# Designing an antibody against auxin-responsive protein SAUR21-like

The target, auxin-responsive protein SAUR21-like: MSSKTPKGHLAVYVGEEEEKRYMVPILYLNQPLFLDLLNRAGEEFRYNHPIGCLTIPCSKDAFIDLISQLSEL

The starting Fv, numbered sequentially along each chain: VH: DVQLVESGGGLVQPGGSRKLSCAASGFTFSDSYMHWVRQAPEMGLEWVAYIYDGVNLKYYGDTVKGRFTISRDNPKNTLFLQMTSLRSEDTAMYYCARDNEDDEYSGTGLAYWGQGTSVTVSS VL: NIMLTQSPSSLAVSAGERVTMSCKSTQSLLFILLNKNILAWYQQKPGQSPKLLIYWASTRHSGVPDRFTGSGSGTDFTLTINSVQPEDLAVYYCHQGSLKQTFGGGTKLEIK

Backbone model:
Amino acid sequence: MSSKTPKGHLAVYVGEEEEKRYMVPILYLNQPLFLDLLNRAGEEFRYNHPIGCLTIPCSKDAFIDLISQLSEL
Amino acid sequence: DVQLVESGGGLVQPGGSRKLSCAASGFTFSDSYMHWVRQAPEMGLEWVAYIYDGVNLKYYGDTVKGRFTISRDNPKNTLFLQMTSLRSEDTAMYYCARDNEDDEYSGTGLAYWGQGTSVTVSS
Amino acid sequence: NIMLTQSPSSLAVSAGERVTMSCKSTQSLLFILLNKNILAWYQQKPGQSPKLLIYWASTRHSGVPDRFTGSGSGTDFTLTINSVQPEDLAVYYCHQGSLKQTFGGGTKLEIK
């Protein structure tokens, strides 16, 4: 598996204790549902620019549900 | 040096099916966002769908969702649009298009377009 | 759904004149994390495929003449042609590049 980030994607690290890495379309990050998740995480989420990664200390189940909803738009 | 060539258009009856193809060359096909855009006679542009292969990312316009399927064959550098349950309002020139290579981020513009292939839905 | 409304629907000008056309979005096109607007402009000449002119609202695509200028932010965007040439006869479309993309209805430019 390539370590290269796909074009137009961002690495997102998710987890409350053990982080798991997801490759997420960067345009998801401006969707209302995604912004709601970030707002609920408050100051605990981190965006590491210019490396282009995001860390969110939320449950993996909540994140997967969000991604599933966005993929159905 | 980028080339996109659509094919597979023609006359089809309402309720029918048709599969369009787009042959791509001159770039790394597997790394690109690929789109279908259509234009009904004497009308404006309508975005139909896009696909990015890396994570099987697909989105459809509301007027075609559930009836059209976008797909790609990366070894053959070919983009497809499988159309089913065709209606008269699907009559259009169908363009294959590729995202903007000048941008660090995808989805900001369609820099390369094919010549289009015409689909006419008529009884 | 993000809708784009272009105005005017058509206009006619003499060569050398300045042309301004508008694209308005029902939602902000500002991508906050990038601080950039996901809006593009296209030119479609009669019988031809569309050609990308402007992306990120104001960045000219390679090979596009200086007379084409994109401006605006948020929901209000403008394409300006500072000195219209006869070859600029075309329909101009705006386009937003979110998850589900849309085009404006177009502005037809005629040269008197």
């Amino acid at each position: 598996m390539s370590s290269k980030t796909p074009k137009g994607h961002l690495a997102v690290y998710v987890g409350e204790e053990e982080e798991k890495r997801y490759m997420v379309p960067i345009l998801y990050l401006n969707q209302p549902l995604f912004l709601d998740l970030l707002n609920r995480a408050g100051e605990e989420f981190r965006y590491n620019h210019p490396i282009g990664c995001l860390t969110i200390p939320c449950s993996k189940d909540a994140f997967i549900d969000l991604i599933s909803q966005l993929s159905e738009l | 040096d980028v080339q996109l060539v659509e094919s597979g258009g023609g006359l089809v009856q309402p309720g029918g099916s048709r599969k369009l193809s787009c042959a791509a060359s001159g770039f790394t096909f597997s790394d690109s966002y690929m789109h279908w855009v259509r234009q009904a006679p004497e009308m404006g542009l309508e975005w139909v769908a896009y696909i990015y292969d890396g994570v099987n990312l697909k989105y459809y316009g509301d007027t075609v969702k559930g009836r059209f399927t976008i797909s790609r064959d990366n070894p053959k550098n070919t983009l497809f649009l499988q159309m089913t349950s065709l209606r008269s309002e699907d009559t259009a020139m169908y363009y294959c298009a590729r995202d903007n290579e000048d941008d660090e981020y995808s989805g900001t513009g369609l820099a390369y377009w094919g010549q289009g292939t015409s689909v006419t839905v008529s009884s | 759904n993000i809708m784009l409304t272009q105005s005017p629907s058509s206009l006619a000008v003499s060569a050398g004149e300045r042309v301004t056309m508008s694209c308005k979005s029902t939602q902000s096109l500002l991508f906050i994390l990038l601080n950039k607007n996901i809006l593009a402009w296209y030119q479609q000449k009669p019988g031809q495929s569309p050609k990308l002119l402007i992306y990120w609202a104001s960045t000219r695509h390679s090979g596009v003449p200086d007379r084409f200028t994109g401006s605006g932010s948020g929901t209000d965007f403008t394409l300006t042609i500072n000195s219209v040439q006869p070859e600029d006869l075309a329909v101009y479309y705006c386009h937003q590049g979110s998850l589900k993309q849309t085009f404006g209805g177009g502005t037809k430019l005629e040269i008197k």

Every structure and binding outcome here is computed, not measured.

## 1. Heavy 59, 99 and 105

Q: Heavy Tyr59 hydrogen-bonds to target Tyr28 and Leu70's backbone, heavy Asp99 salt-bridges target Lys7, and heavy Tyr105 packs against target Ile26. Do heavy Y59F, D99E and Y105P strengthen, weaken or preserve predicted binding?

A: They weaken it, and no reliable pose emerges. Losing Tyr59's hydroxyl, lengthening the acid or constraining CDR-H3 with proline could each be responsible.

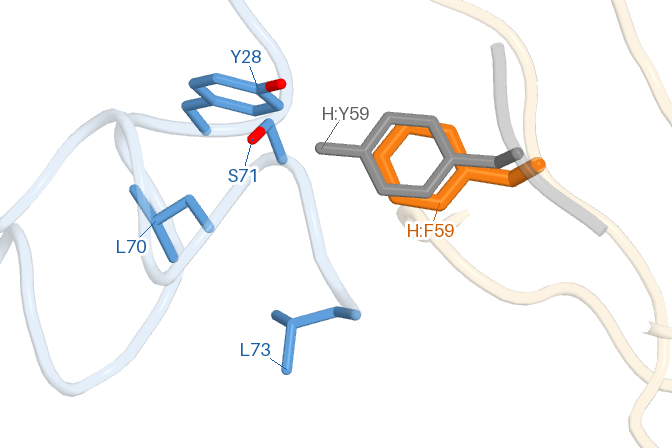
Heavy Y59F near target Tyr28, Leu70, Ser71 and Leu73, with the old side chain gray, the new orange and target residues blue. In every panel, a dashed line is a polar contact in that particular model; a bond that most other predictions lack is treated as absent in the text.

## 2. Light 31, 38 and 61

Q: Light Phe31 lies against target helix residues Ile26, Leu29 and Asn30; light Ile38 grazes target Leu27, and light His61 has no stable contact. With light F31H, I38V and H61A, does predicted binding go down?

A: Yes, it drops, and the placement becomes uncertain. Histidine's polar ring may suit this largely hydrophobic patch poorly.

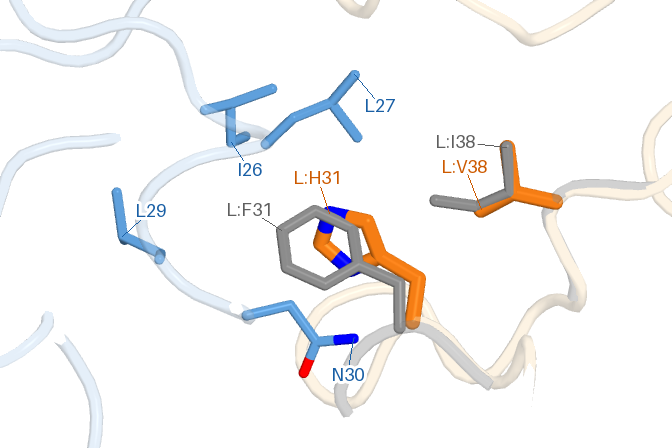
Light F31H and I38V overlaid on the earlier pose, near target Ile26, Leu27, Leu29 and Asn30.

## 3. Heavy 52, light 97 and 98

Q: Heavy Tyr52 hydrogen-bonds to target Lys7's backbone and packs against target His9, while light Gly97 and Ser98 brush target Leu27. Do heavy Y52F and light G97S and S98N improve on the best design so far?

A: No, predicted binding declines. Without a dependable pose, contacts cannot explain why.

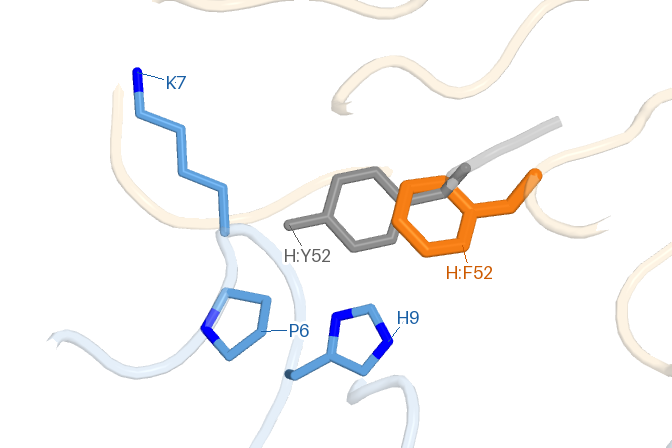
Heavy Y52F beside target Pro6, Lys7 and His9.

## 4. Heavy 52 and 107, light 98

Q: Heavy Tyr52 and light Ser98 sit as before, and heavy Gly107 has no lasting contact. What is your estimate for heavy Y52F and G107I with light S98N?

A: Much stronger binding, by this estimate, so all three substitutions carry forward. Heavy Phe52 packs against target Pro6, Lys7 and His9, heavy Ile107 meets target Leu27, and light Asn98 hydrogen-bonds to target Asn30. The contrast with candidate 3 suggests that adding hydrophobic Ile107, keeping light Gly97, or both made the difference.

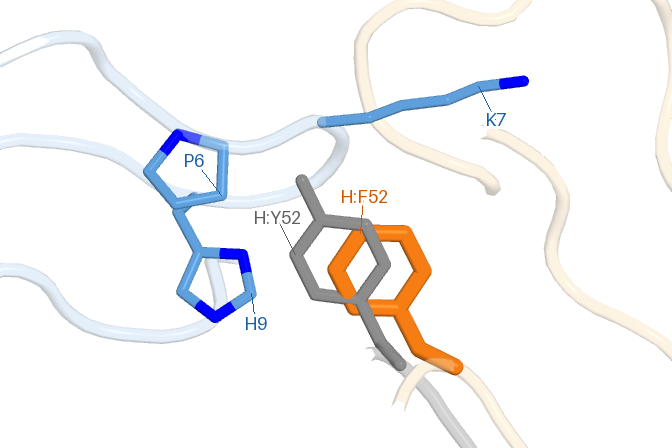
Heavy Y52F with target Pro6, Lys7 and His9.

## 5. Heavy 107, light 30 and 31

Q: Heavy Ile107 and light Phe31 both contact target Leu27, and light Leu30 grazes target Asn30. If we introduce heavy I107L and light L30Y and F31L, does predicted binding fall?

A: Yes, sharply, with no trustworthy pose. Both new leucines are hydrophobic, so shape may matter too, although the added tyrosine could also interfere.

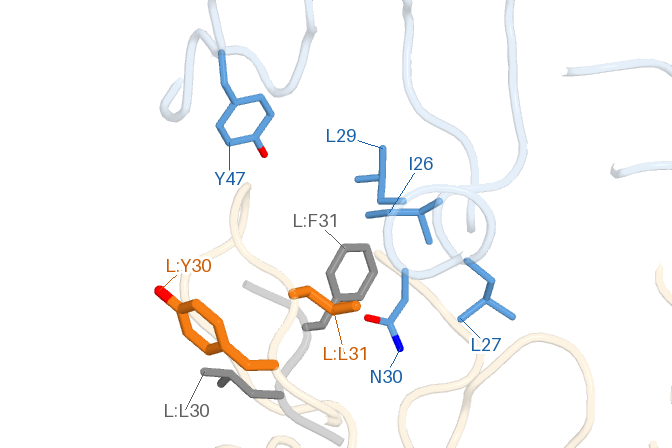
Light F31L and L30Y near target Ile26, Leu27, Leu29, Asn30 and Tyr47.

## 6. Heavy 104 and 107, light 100

Q: Heavy Glu104 shares a backbone hydrogen bond with target Gly8, heavy Ile107 touches target Leu27, and light Lys100 rests on target Leu73. Is predicted binding improved by heavy E104R and I107R with light K100W?

A: No, it declines greatly, leaving the pose unresolved. Arginines plausibly fit badly near the target's positive Lys7 and nonpolar Leu27.

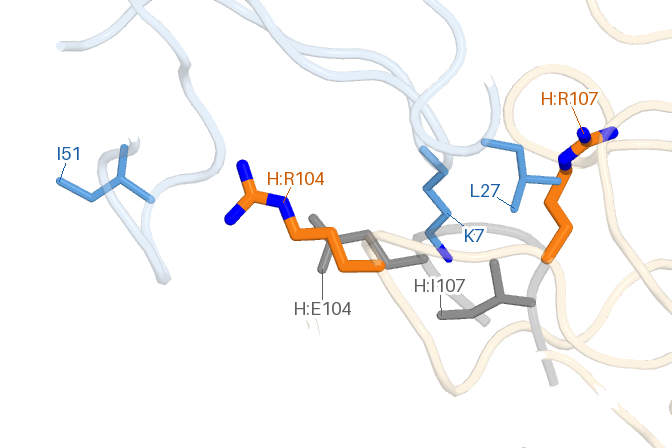
Heavy E104R and I107R near target Lys7, Leu27 and Ile51.

## 7. Heavy 57 and 59, light 31

Q: Heavy Leu57 contacts target Pro25, heavy Tyr59 bonds to target Tyr28 and Leu70, and light Phe31 covers the target's Ile26 helix. How would you rate heavy L57I and Y59N with light F31N?

A: Far weaker, by this estimate, and the model cannot place the antibody reliably. Asparagine probably lacks the reach and packing surface of either ring.

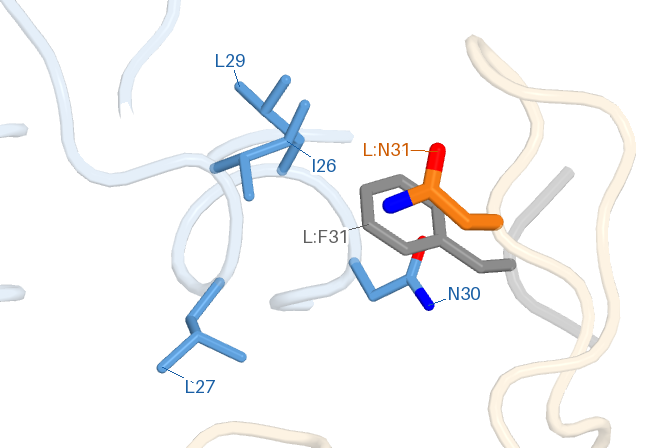
Light F31N beside target Ile26, Leu27, Leu29 and Asn30.

## 8. Heavy 52, light 34 and 98

Q: Heavy Phe52 contacts target Pro6, Lys7 and His9; light Leu34 contacts target Ile26 and Ile51; light Asn98 bonds to target Asn30. Do heavy F52L and light L34Y and N98L lower predicted binding?

A: Yes, it drops. Heavy Leu52 touches target Pro25 instead, light Tyr34 loses target Ile51, and light Leu98 cannot make asparagine's hydrogen bond. These losses apparently outweigh new backbone bonds from CDR-L1 to target Asn30.

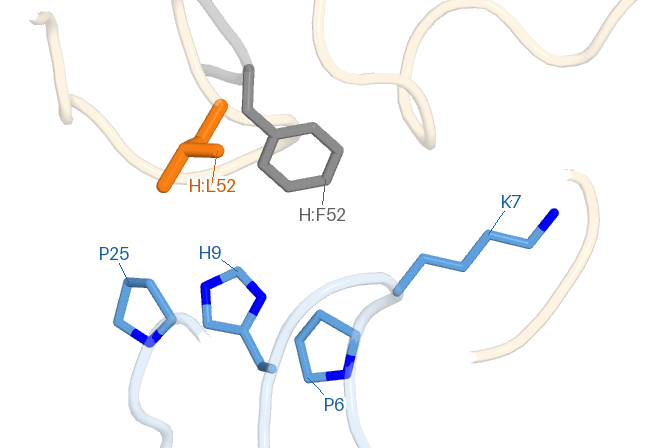
Heavy F52L among target Pro6, Lys7, His9 and Pro25.

## 9. Heavy 99 and 105, light 30

Q: Heavy Asp99 pairs with target Lys7, heavy Tyr105 packs against target Ile26, and light Leu30 skims target Asn30. Do heavy D99E and Y105K with light L30W beat the best design so far?

A: No, predicted binding declines steeply. Light Trp30's backbone bonds to target Asn30, but heavy Glu99 loses the salt bridge despite keeping the charge. Heavy Lys105 only grazes the target, probably a poor replacement for a ring against isoleucine.

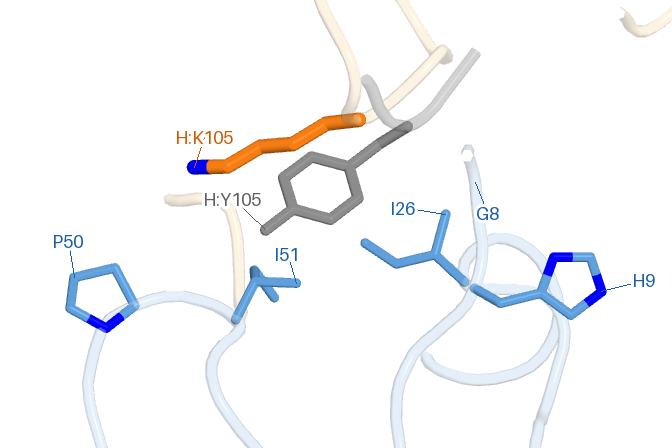
Heavy Y105K near target Gly8, Ile26, Pro50 and Ile51.

## 10. Heavy 32 and 53, light 97

Q: Heavy Ser32 and Asp53 make no consistent contact, and light Gly97 brushes target Leu27. Do heavy S32H and D53P with light G97L strengthen, weaken or preserve binding?

A: They strengthen it, by this estimate, and are kept. Target Lys7 now packs against heavy Pro53, grazes heavy His32 and hydrogen-bonds to heavy Asp31's backbone; light Leu97 still only brushes target Leu27. A closer fit around the lysine, whose stem is nonpolar, may explain the gain.

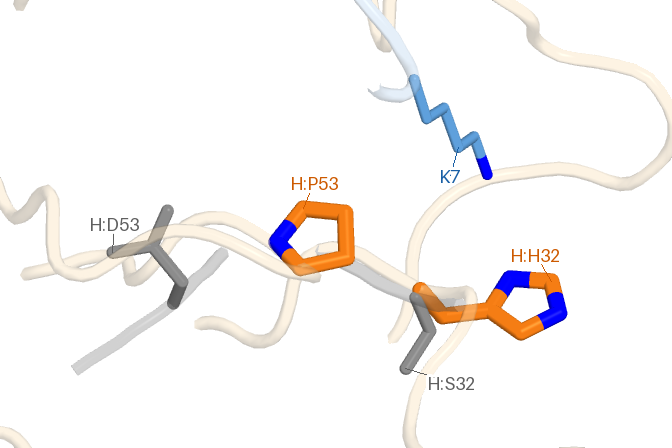
Heavy D53P and S32H beside target Lys7, with the old binder overlaid on the new pose.

## 11. Heavy 57, light 31 and 99

Q: Heavy Leu57 now touches target Ser71, light Phe31 covers the target's Ile26 helix, and light Leu99 contacts target Tyr28 and Gln31. With heavy L57V and light F31I and L99Y, does predicted binding go down?

A: Yes, a long way, and no convincing pose remains. Two side chains shrink and one grows, perhaps leaving both gaps and crowding.

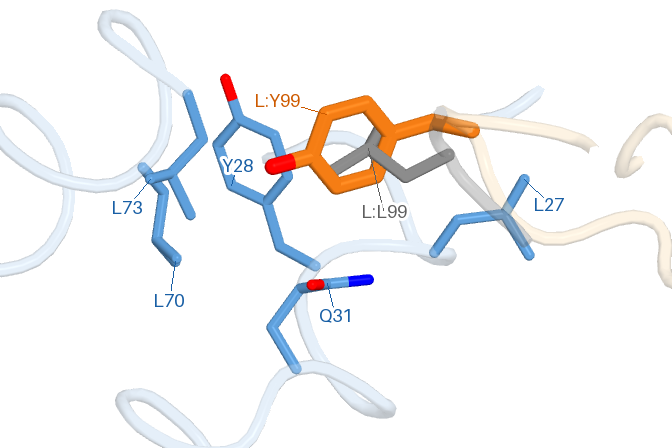
Light L99Y near target Leu27, Tyr28 and Gln31.

## 12. Heavy 52 and 99, light 99

Q: Heavy Phe52 rests on target strand residues His9 and Pro25, heavy Asp99 pairs with target Lys7, and light Leu99 meets target Tyr28 and Gln31. Does predicted binding improve with heavy F52D and D99S and light L99R?

A: No, it declines heavily, with the pose in doubt. Putting charges at two packing positions while removing the salt bridge's acid is probably costly.

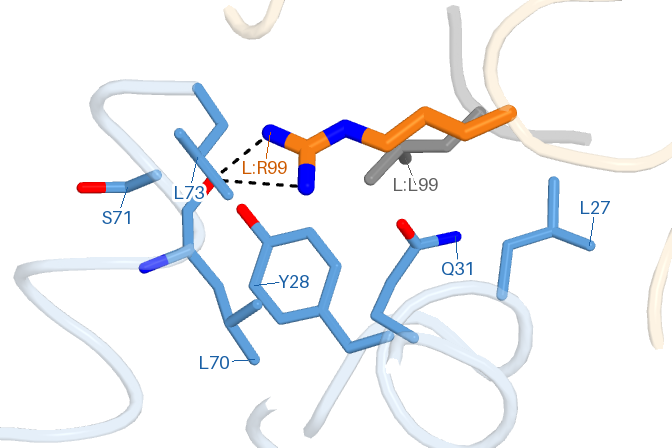
Light L99R near target Leu27, Tyr28, Gln31 and Leu73.

## 13. Heavy 33 and 59, light 97

Q: Heavy Tyr33 contacts target Lys7, heavy Tyr59 reaches target Tyr28, Leu70, Ser71 and Leu73, and light Leu97 skims target Leu27. What do you expect from heavy Y33W and Y59L with light L97Y?

A: Much weaker predicted binding. Heavy Trp33 packs against target Leu27 instead, and light Tyr97 merely skims it. Heavy Leu59, shorter and without a hydroxyl, holds none of tyrosine's contacts, a likely contributor.

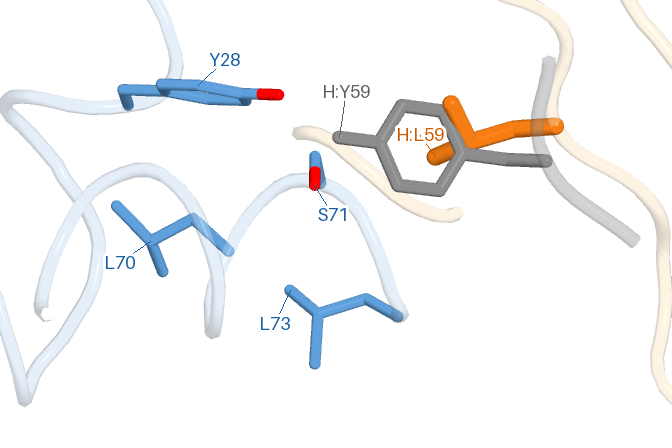
Heavy Y59L near target Tyr28, Leu70, Ser71 and Leu73.

## 14. Heavy 103 and 105, light 35

Q: Heavy Asp103 grazes target Lys7, heavy Tyr105 packs against target Gly8 and Ile26, and light Asn35 grazes target Tyr47. Do heavy D103G and Y105D with light N35R reduce predicted binding?

A: Yes, it drops. None of the new residues holds a contact, and the salt bridge to target Lys7 and backbone bond to target Gly8 vanish, suggesting that CDR-H3 loosens.

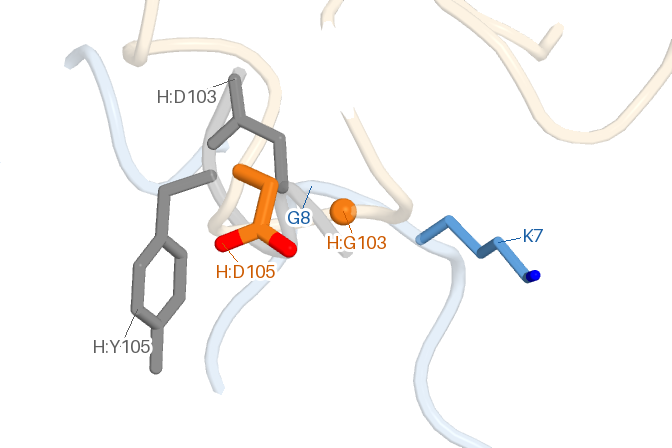
Heavy Y105D and D103G near target Lys7 and Gly8, with the old binder overlaid on the new pose.

## 15. Heavy 31, light 31 and 33

Q: Heavy Asp31's backbone bonds to target Lys7, light Phe31 covers the target's Ile26 helix, and light Leu33 contacts target Ile26, Leu29, His49 and Ile51. Do heavy D31E and light F31L and L33R improve on the best design so far?

A: No, predicted binding declines. The backbone bond survives, but light Leu31 keeps only target Asn30, and light Arg33 meets target Leu29 and Tyr47. Reduced hydrophobic coverage is the likely cost.

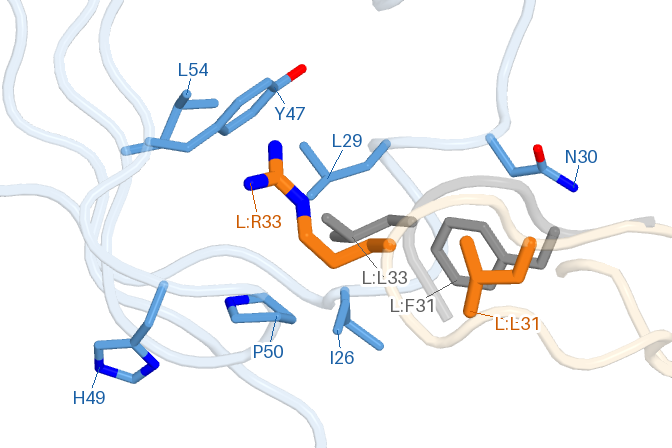
Light L33R and F31L near target Ile26, Leu29, Asn30 and Tyr47.

## 16. Heavy 33 and 106, light 38

Q: Heavy Tyr33 packs against target Lys7, while heavy Ser106 and light Ile38 have no persistent contact. Do heavy Y33R and S106L with light I38L strengthen, weaken or preserve binding?

A: They strengthen it, by this estimate, and carry forward. Heavy Leu106 packs against target Lys7 and Gly8, while heavy Arg33 and light Leu38 graze target Leu27. The added packing may offset losing heavy Asp99's salt bridge and Asp31's backbone bond.

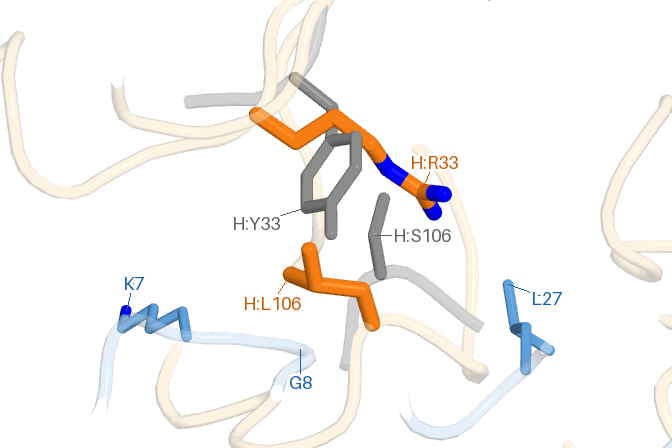
Heavy S106L and Y33R near target Lys7, Gly8 and Leu27.

## What the predictions favor

The overall best is candidate 16, which also carries the substitutions of candidates 4 and 10: VH: DVQLVESGGGLVQPGGSRKLSCAASGFTFSDHRMHWVRQAPEMGLEWVAYIFPGVNLKYYGDTVKGRFTISRDNPKNTLFLQMTSLRSEDTAMYYCARDNEDDEYLITGLAYWGQGTSVTVSS VL: NIMLTQSPSSLAVSAGERVTMSCKSTQSLLFILLNKNLLAWYQQKPGQSPKLLIYWASTRHSGVPDRFTGSGSGTDFTLTINSVQPEDLAVYYCHQLNLKQTFGGGTKLEIK

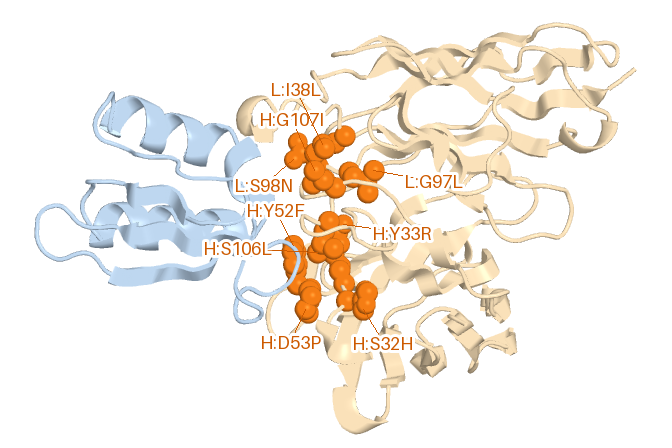
The final complex, with the target pale blue, the binder pale orange and side chains that differ from the start as orange spheres.

This design has a confidently modelled interface and is predicted to bind far better than the start. Substitutions always came in threes, so individual preferences remain inferences.

On the target helix from Ile26 to Asn30, the predictions favor hydrophobic cover: aromatic rings at light 31 and heavy 105, leucines at light 33, 34 and 99, and isoleucine at heavy 107. Light Asn98 supplies hydrogen bonds to target Asn30 and Gln31.

Toward the target's C-terminus, they favor heavy Tyr59, with its ring for packing and hydroxyl for hydrogen bonding, supported by heavy Leu57, heavy Lys65 and light Lys100. Target His9 and Pro25 suit heavy Phe52. The target's Lys7 and Gly8 loop suits nonpolar heavy Pro53 and Leu106, plus heavy Glu104's backbone bond; the salt bridge appears dispensable in that setting.

The predictions argue against replacing light Phe31 or heavy Tyr59, even conservatively, and against putting charges where the binder packs on the target's hydrophobic helix.